Changing a nanobody against the UPF0102 protein Dfer_3709

The target was the UPF0102 protein Dfer_3709 from Spirosomataceae, with this sequence: MSQANDLGRWGETTAASFLAEKGFKIIARNYRNWQSEIDLIAAKDDMLIFIEVKTRTGMAFGMPEEFVNVTKARLIMRAAEQYIFDVDWENDVRFDIISILVLPDGSTDIRHIEDAFSR

The starting binder was a nanobody, numbered here sequentially along its chain: EVQLVESGGGVVQPGGSLRLSCVASRIIIEYLAIAWYRQTPGNQRDWLATIITTGQIKYADSVKGRFTVSRDNAKNTVYLQMNSLRPEDTALYYCRDKIRQYWGQGTLVTVSS

The predicted pose of the binder on its target:
Amino acid sequence: MSQANDLGRWGETTAASFLAEKGFKIIARNYRNWQSEIDLIAAKDDMLIFIEVKTRTGMAFGMPEEFVNVTKARLIMRAAEQYIFDVDWENDVRFDIISILVLPDGSTDIRHIEDAFSR
Amino acid sequence: EVQLVESGGGVVQPGGSLRLSCVASRIIIEYLAIAWYRQTPGNQRDWLATIITTGQIKYADSVKGRFTVSRDNAKNTVYLQMNSLRPEDTALYYCRDKIRQYWGQGTLVTVSS
């Protein structure tokens, strides 16, 4: 039984739906380039966003653990740089986190952290 | 804080050459994907070329064969070598960090007969 894989896939689908409802066009899921992976790539208003999706369960309510460590951020940025180079993207880019917490009662808390780690 | 500074602009005759510099401060240029843009009055900025951290380079069709991008990590500088300049190349030239979205202040190039 692959509970972690199911949660991860559900989280990515949930994040994609959340972004679509905000008017984003989903460009790619699980983009792999070299030794790096980007969970979601989306676009809106001539901005390309590269999204890390974090999904967790439990009682860690309200904790601000929605960051990407420096090593992970560099890998994501390297993959993004290759993507924008390959597709000739000329406009703005941004790096976001979508954090999804599944609470014990089955409800979800979705946080969209814009511009989370490009600086 | 990170800054990009362009230099090397000036007045040149048609057919001439100029080399522009984009110098980074407080960050190592080797870690940046740098693109060159230009802007004429009343128009949007036009993309010209990009160099990414691996050293891969792409050029806009309008400048391919005439402009060359290079990087000198020891001088923390990206260059734009512009050859066979034409009056329509007259513009304010900018460098930009594509990932972190930093812009330089621009350097003016005038190609006049």

All structures and binding effects were computational predictions, and none was measured.

The first design made two changes in the binder's CDR3 loop, Arg96Lys and Arg100Phe, and predicted binding dropped. Arg96 had formed a salt bridge with the target's Asp92, whereas the shorter lysine only brushed the target's Glu90. Phe100 settled against the target's Met77, which Arg100 had only grazed. The lost salt bridge was a plausible cause, although the two changes could not be separated. The starting nanobody remained the working design.

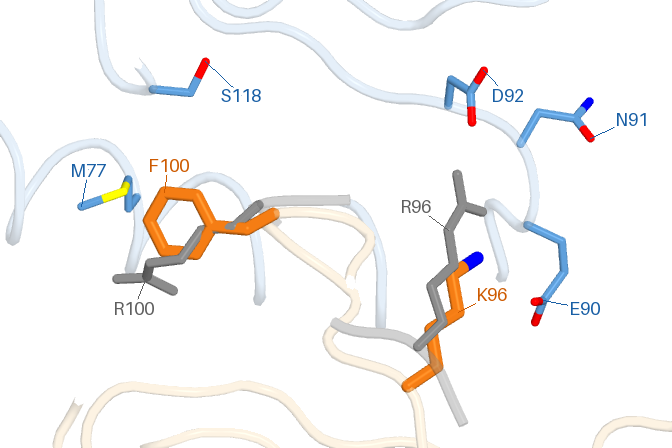
Arg96Lys and Arg100Phe near the target's Met77, Glu90 and Asp92, with old side chains in gray, new ones in orange and target residues in blue. The close-ups each come from a single predicted structure, whose polar contacts are dashed; the text follows the consensus of the predictions, so the two can differ.

Following Gln101Asn, also in CDR3, predicted affinity increased. Glutamine had rested against the target's Asp92 and Val93. Asparagine, one carbon shorter, stayed against Asp92 and hydrogen-bonded to the backbone of Val93, suggesting that its amide was better placed for this target strand. The binder's Tyr37 also gained a hydrogen bond, and its Lys98 a salt bridge, both with the target's Glu90. This became the working design.

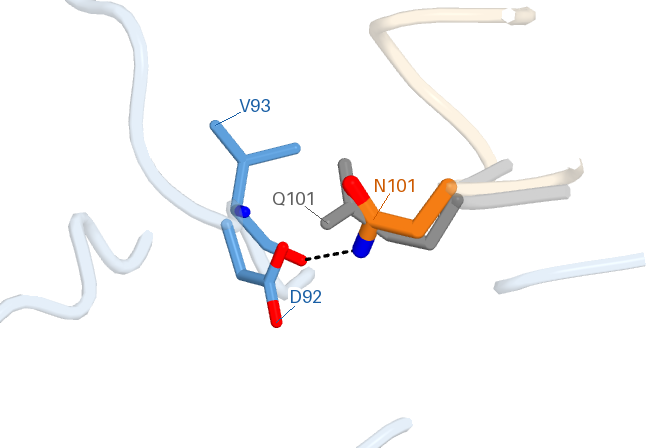
Gln101Asn beside the target's Asp92 and Val93.

The next design modeled Arg96Thr in CDR3, which appeared to impair binding. Arginine had made a salt bridge with the target's Asp92 and a hydrogen bond to the backbone of its Glu90, while threonine made no lasting contact. Among other shifts, the binder's Gln56 lost its hydrogen bond to the target's Gln82. Together with the lysine result, this suggested that the acidic target loop suited arginine's reach and broad charged tip. Arg96 stayed.

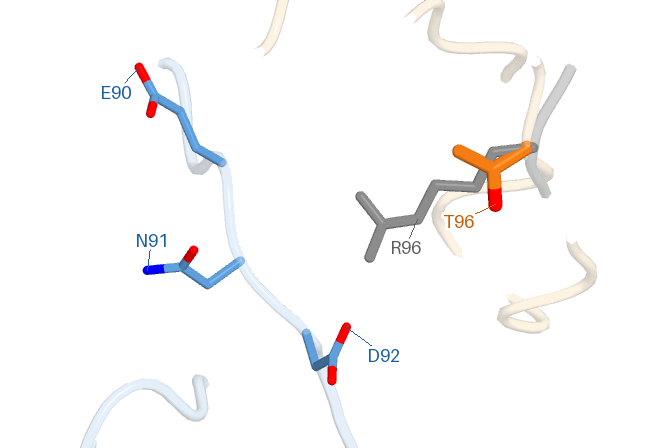
Arg96Thr with the target's Glu90, Asn91 and Asp92.

A binder carrying Ile99Thr and Asn101His in CDR3 was predicted to be far weaker than the working design. Ile99 had nestled against the target's Met77, Glu81 and Phe95, and Asn101 had bonded to the backbone of its Val93. The variant could not be placed reliably on the target, so its contacts were unknown. A small polar threonine may have suited that largely hydrophobic patch poorly, but the histidine could also have been responsible. Neither change was kept.

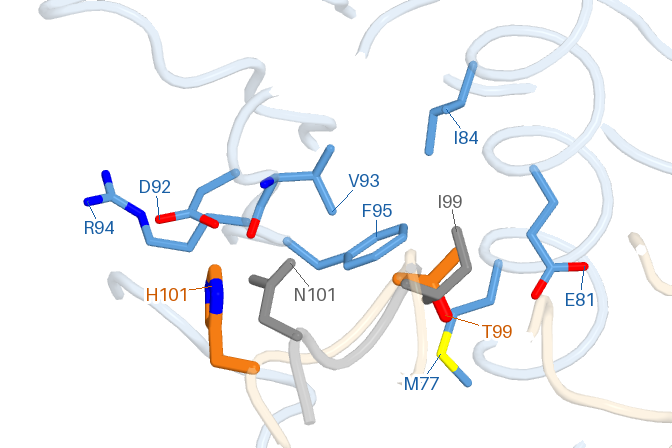
Ile99Thr and Asn101His with target residues including Met77, Glu81, Val93 and Phe95.

When Tyr31Asp was introduced into CDR1, predicted binding improved. Tyrosine had made no lasting contact, but aspartate formed a salt bridge with Arg78 on a target helix. The likely benefit was a negative charge placed within reach of a positive one, giving an idle position a role. Asp31 joined Asn101 in the working design.

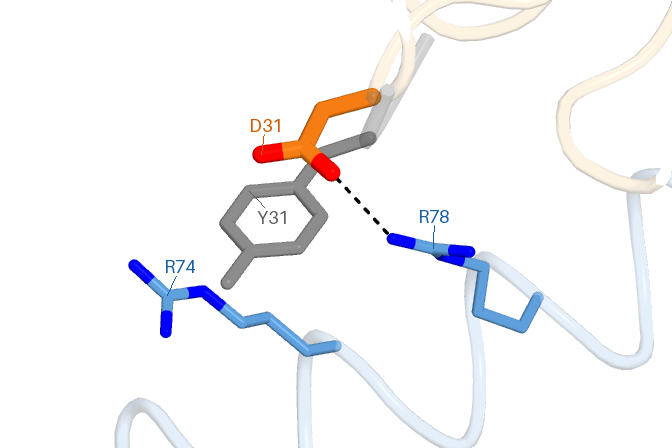
Tyr31Asp near the target's Arg74 and Arg78.

With Glu30Arg, next door in CDR1, predicted binding stayed about level. Neither side chain engaged the target steadily, which probably explained why reversing the charge mattered so little. The binder's Ile52 lost contact with the target's Glu81 at no evident cost. The change was not carried forward.

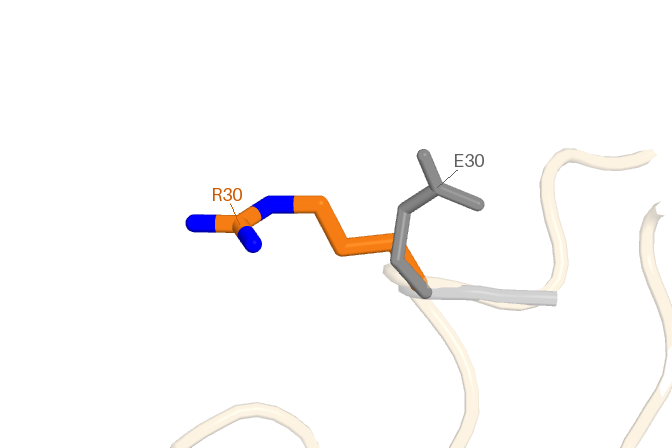
Glu30Arg, with no target residue close enough to be drawn.

Computed affinity was likewise maintained after Ile28Ala in CDR1. Neither the bulky isoleucine nor the small alanine had a steady partner on the target, so trimming this side chain apparently took nothing from the interface. The working design kept Ile28.

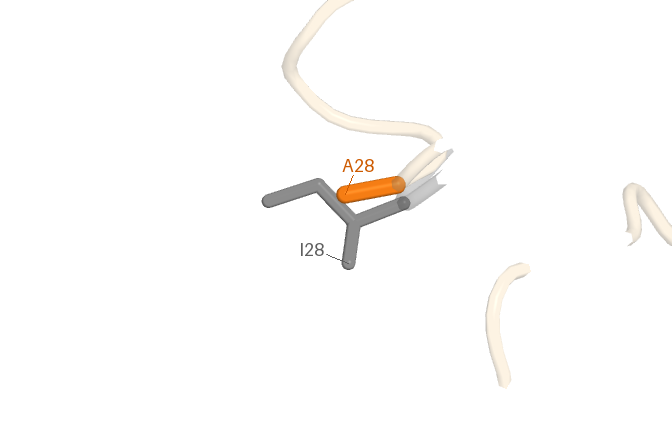
Ile28Ala, with no target residue near enough to show.

Modeling Ile52Arg in CDR2 suggested severely impaired binding. Isoleucine had lain against Glu81, Gln82 and Phe85 on the target helix. Arginine still touched Glu81 and Phe85, and even added a salt bridge to Glu81 and a hydrogen bond to Gln82. However, the binder's Gln56 lost its hold on the target's Gln82 and Phe85, and the binder's Lys58 lost its hydrogen bond to the Phe85 backbone. The long side chain seemed to gain contacts at its neighbors' expense, and it was set aside.

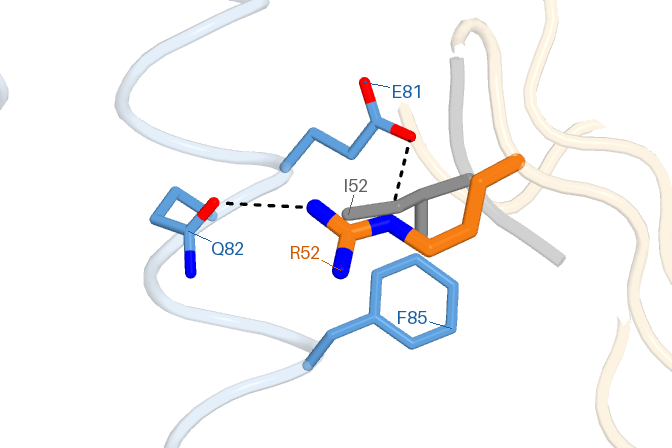
Ile52Arg with the target's Glu81, Gln82 and Phe85.

The binder with Thr50Arg, also in CDR2, was a far weaker candidate than the working design in the predictions. Threonine had only grazed the target's Phe85, and arginine pressed against it. The binder's Lys98 gained contacts too, but its Ile52, Arg96 and Asn101 lost contacts with the target's Glu81, Glu90 and Asp92, respectively. Accommodating a large charged residue here may have unsettled both CDR2 and CDR3. The change was dropped.

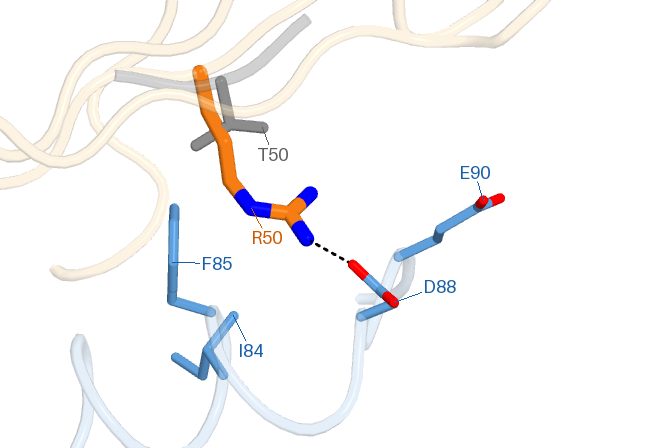
Thr50Arg with the target's Ile84, Phe85, Asp88 and Glu90.

When Ile52Leu was introduced into CDR2, predicted binding weakened sharply. Leucine has the same atoms as isoleucine but branches one carbon farther out. It stayed against the target's Glu81 and Phe85 while losing Gln82. The binder also lost the Asp31 salt bridge to the target's Arg78 and the Gln56 hydrogen bond to its Gln82. Hydrophobicity alone was apparently insufficient here, with exact shape mattering as well. Ile52 stayed.

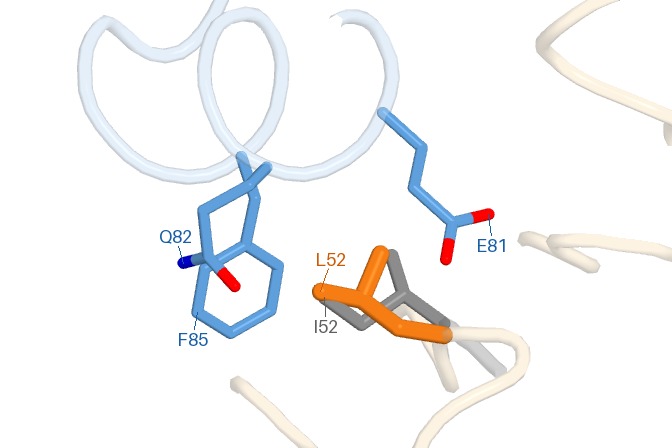
Ile52Leu beside the target's Glu81, Gln82 and Phe85.

Given Thr53Ser in CDR2, predicted binding held roughly steady. Serine lacks threonine's methyl group and gave up the close packing against the target's Glu81, but it preserved the side-chain and backbone hydrogen bonds to that residue, which may have been what counted. The binder's Asn101 also lost its contacts with the target's Asp92 and Val93, a reason not to treat those as indispensable. The working design retained Thr53.

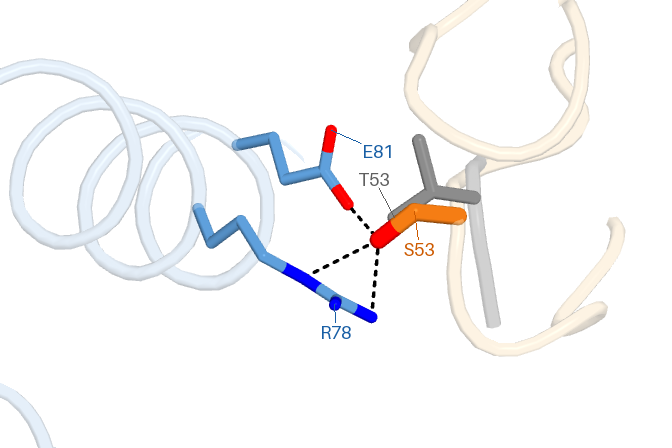
Thr53Ser near the target's Arg78 and Glu81.

After Arg100Ser in CDR3, predicted affinity decreased. Arginine had only brushed the target's Met77, and serine had no steady contact. Elsewhere, the binder's Val2, Ile27 and Asp31 picked up contacts with the target's Arg119, while the binder's Ile52 and Lys98 came away from the target's Glu81 and Ile84, respectively. The nanobody may have shifted, but the contacts at position 100 did not themselves explain the decline. Arg100 was retained.

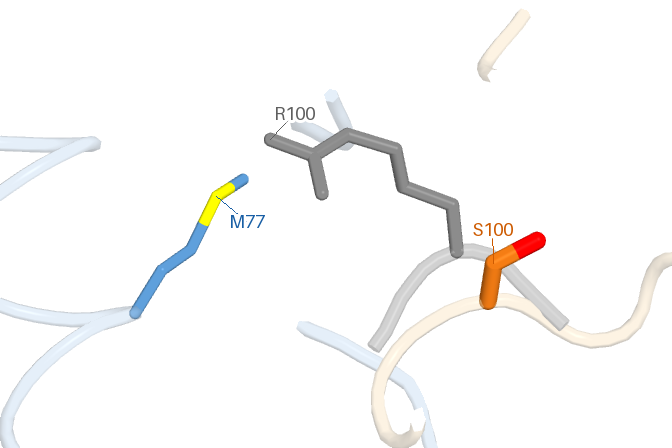
Arg100Ser with the target's Met77.

Another design modeled Ala33Lys in CDR1 together with Lys58Val in CDR2, and the pair appeared to impair binding greatly. Ala33 had sat against the target's Glu81. Lys58 had lain along the target's Phe85, hydrogen-bonded to its backbone and formed a salt bridge with the target's Asp88. No dependable arrangement of the complex emerged for the variant. Crowding at position 33 and the loss of reach and charge at position 58 were both possible causes, and neither change was adopted.

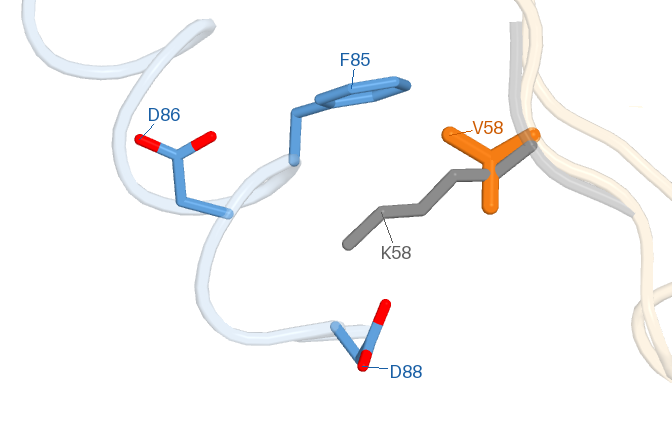
Lys58Val, with the variant laid onto the earlier design's pose, near the target's Phe85, Asp86 and Asp88.

A binder with Ile52Tyr in CDR2 was predicted to be weaker than the working design. Like leucine, tyrosine touched the target's Glu81 and Phe85 but not its Gln82. The binder's Tyr37 gained a hydrogen bond to the backbone of the target's Glu90, but the bond between the binder's Gln56 and the target's Gln82 disappeared, as it had with arginine and leucine. That shared loss suggested that isoleucine helped keep Gln56 in position, and Ile52 again stayed.

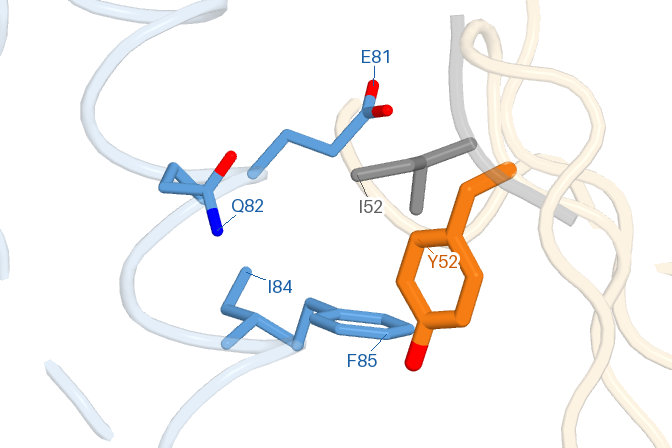
Ile52Tyr with the target's Glu81, Gln82, Ile84 and Phe85.

When Asn101Trp was introduced into CDR3, predicted binding weakened greatly. Tryptophan still leaned on the target's Asp92 but made no hydrogen bond to the backbone of its Val93, and the binder's Lys98 lost contact with the target's Ile84. Because Thr53Ser had shed the same hydrogen bond with little effect, the bulk of the ring probably contributed. The working design kept Asn101.

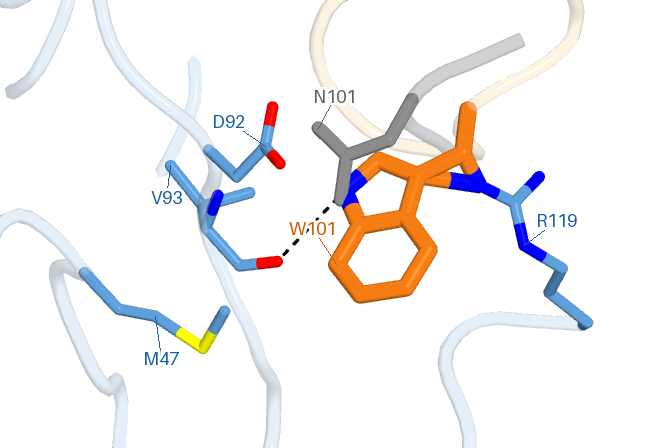
Asn101Trp with the target's Met47, Asp92, Val93 and Arg119.

With Thr50Ile in CDR2 and Lys98Arg in CDR3, predicted binding rose. Isoleucine settled against the target's Phe85, a natural hydrophobic partner that threonine had only grazed, without the losses that had accompanied arginine at position 50. Arg98 gave up lysine's contact with the target's Ile84, kept the hydrogen bond to the backbone of its Trp89 and added one to the backbone of its Asn91. The binder's Tyr37 also bonded to the backbone of the target's Glu90. Neither change was tried alone, so the credit could not be divided, and both were kept.

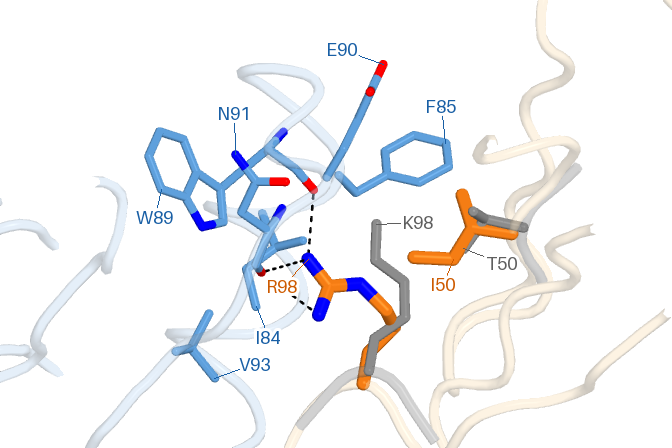
Thr50Ile and Lys98Arg with target residues including Ile84, Phe85, Trp89 and Asn91.

That design was the best overall. It carried Tyr31Asp, Thr50Ile, Lys98Arg and Gln101Asn, had a confidently modeled interface, and was predicted to bind far better than the starting nanobody.

Its sequence was: EVQLVESGGGVVQPGGSLRLSCVASRIIIEDLAIAWYRQTPGNQRDWLAIIITTGQIKYADSVKGRFTVSRDNAKNTVYLQMNSLRPEDTALYYCRDRIRNYWGQGTLVTVSS

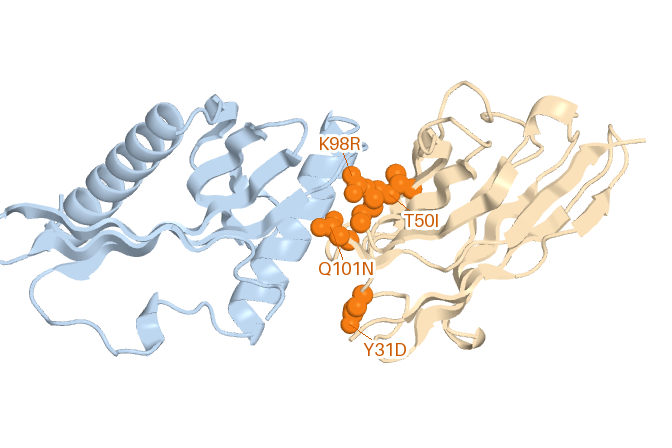
The whole final complex, with the target in pale blue, the binder in pale orange and the side chains that differ from the start as orange spheres.

Along the target's helix, the predictions favored a close fit from CDR2. The binder's Ile50 and Ile52 supplied branched hydrophobic side chains against the target's Phe85. Around them, a hydroxyl at binder position 53 bonded to the target's Glu81, the amide of Gln56 to its Gln82, and the long, positive Lys58 to its Asp88 and Phe85 backbone. In CDR1, a small Ala33 sat against the target's Glu81, and an acidic Asp31 paired with its Arg74 and Arg78 in the final model.

At the target's acidic loop and neighboring strand, the predictions favored arginines at binder positions 96 and 98, the first pairing with the target's Asp92 and the second bonding to the loop's backbone. A short amide at binder position 101 suited the backbone of the target's Val93, and the binder's hydrophobic Ile99 covered the target's Met77, Ala80, Glu81 and Phe95. The nanobody's framework also took part, with Tyr37 and Trp47 meeting the target's Glu90.

Within the binder, the predictions argued against arginine at position 50, tryptophan at 101, serine at 100 and shortening Arg96, and against replacing Ile52 even with leucine. The paired changes at 33 and 58 and at 99 and 101 were also strongly disfavored, while those at 28 and 30 made little difference. Overall, the predictions favored side chains that added a well-matched contact while leaving their neighbors' contacts intact.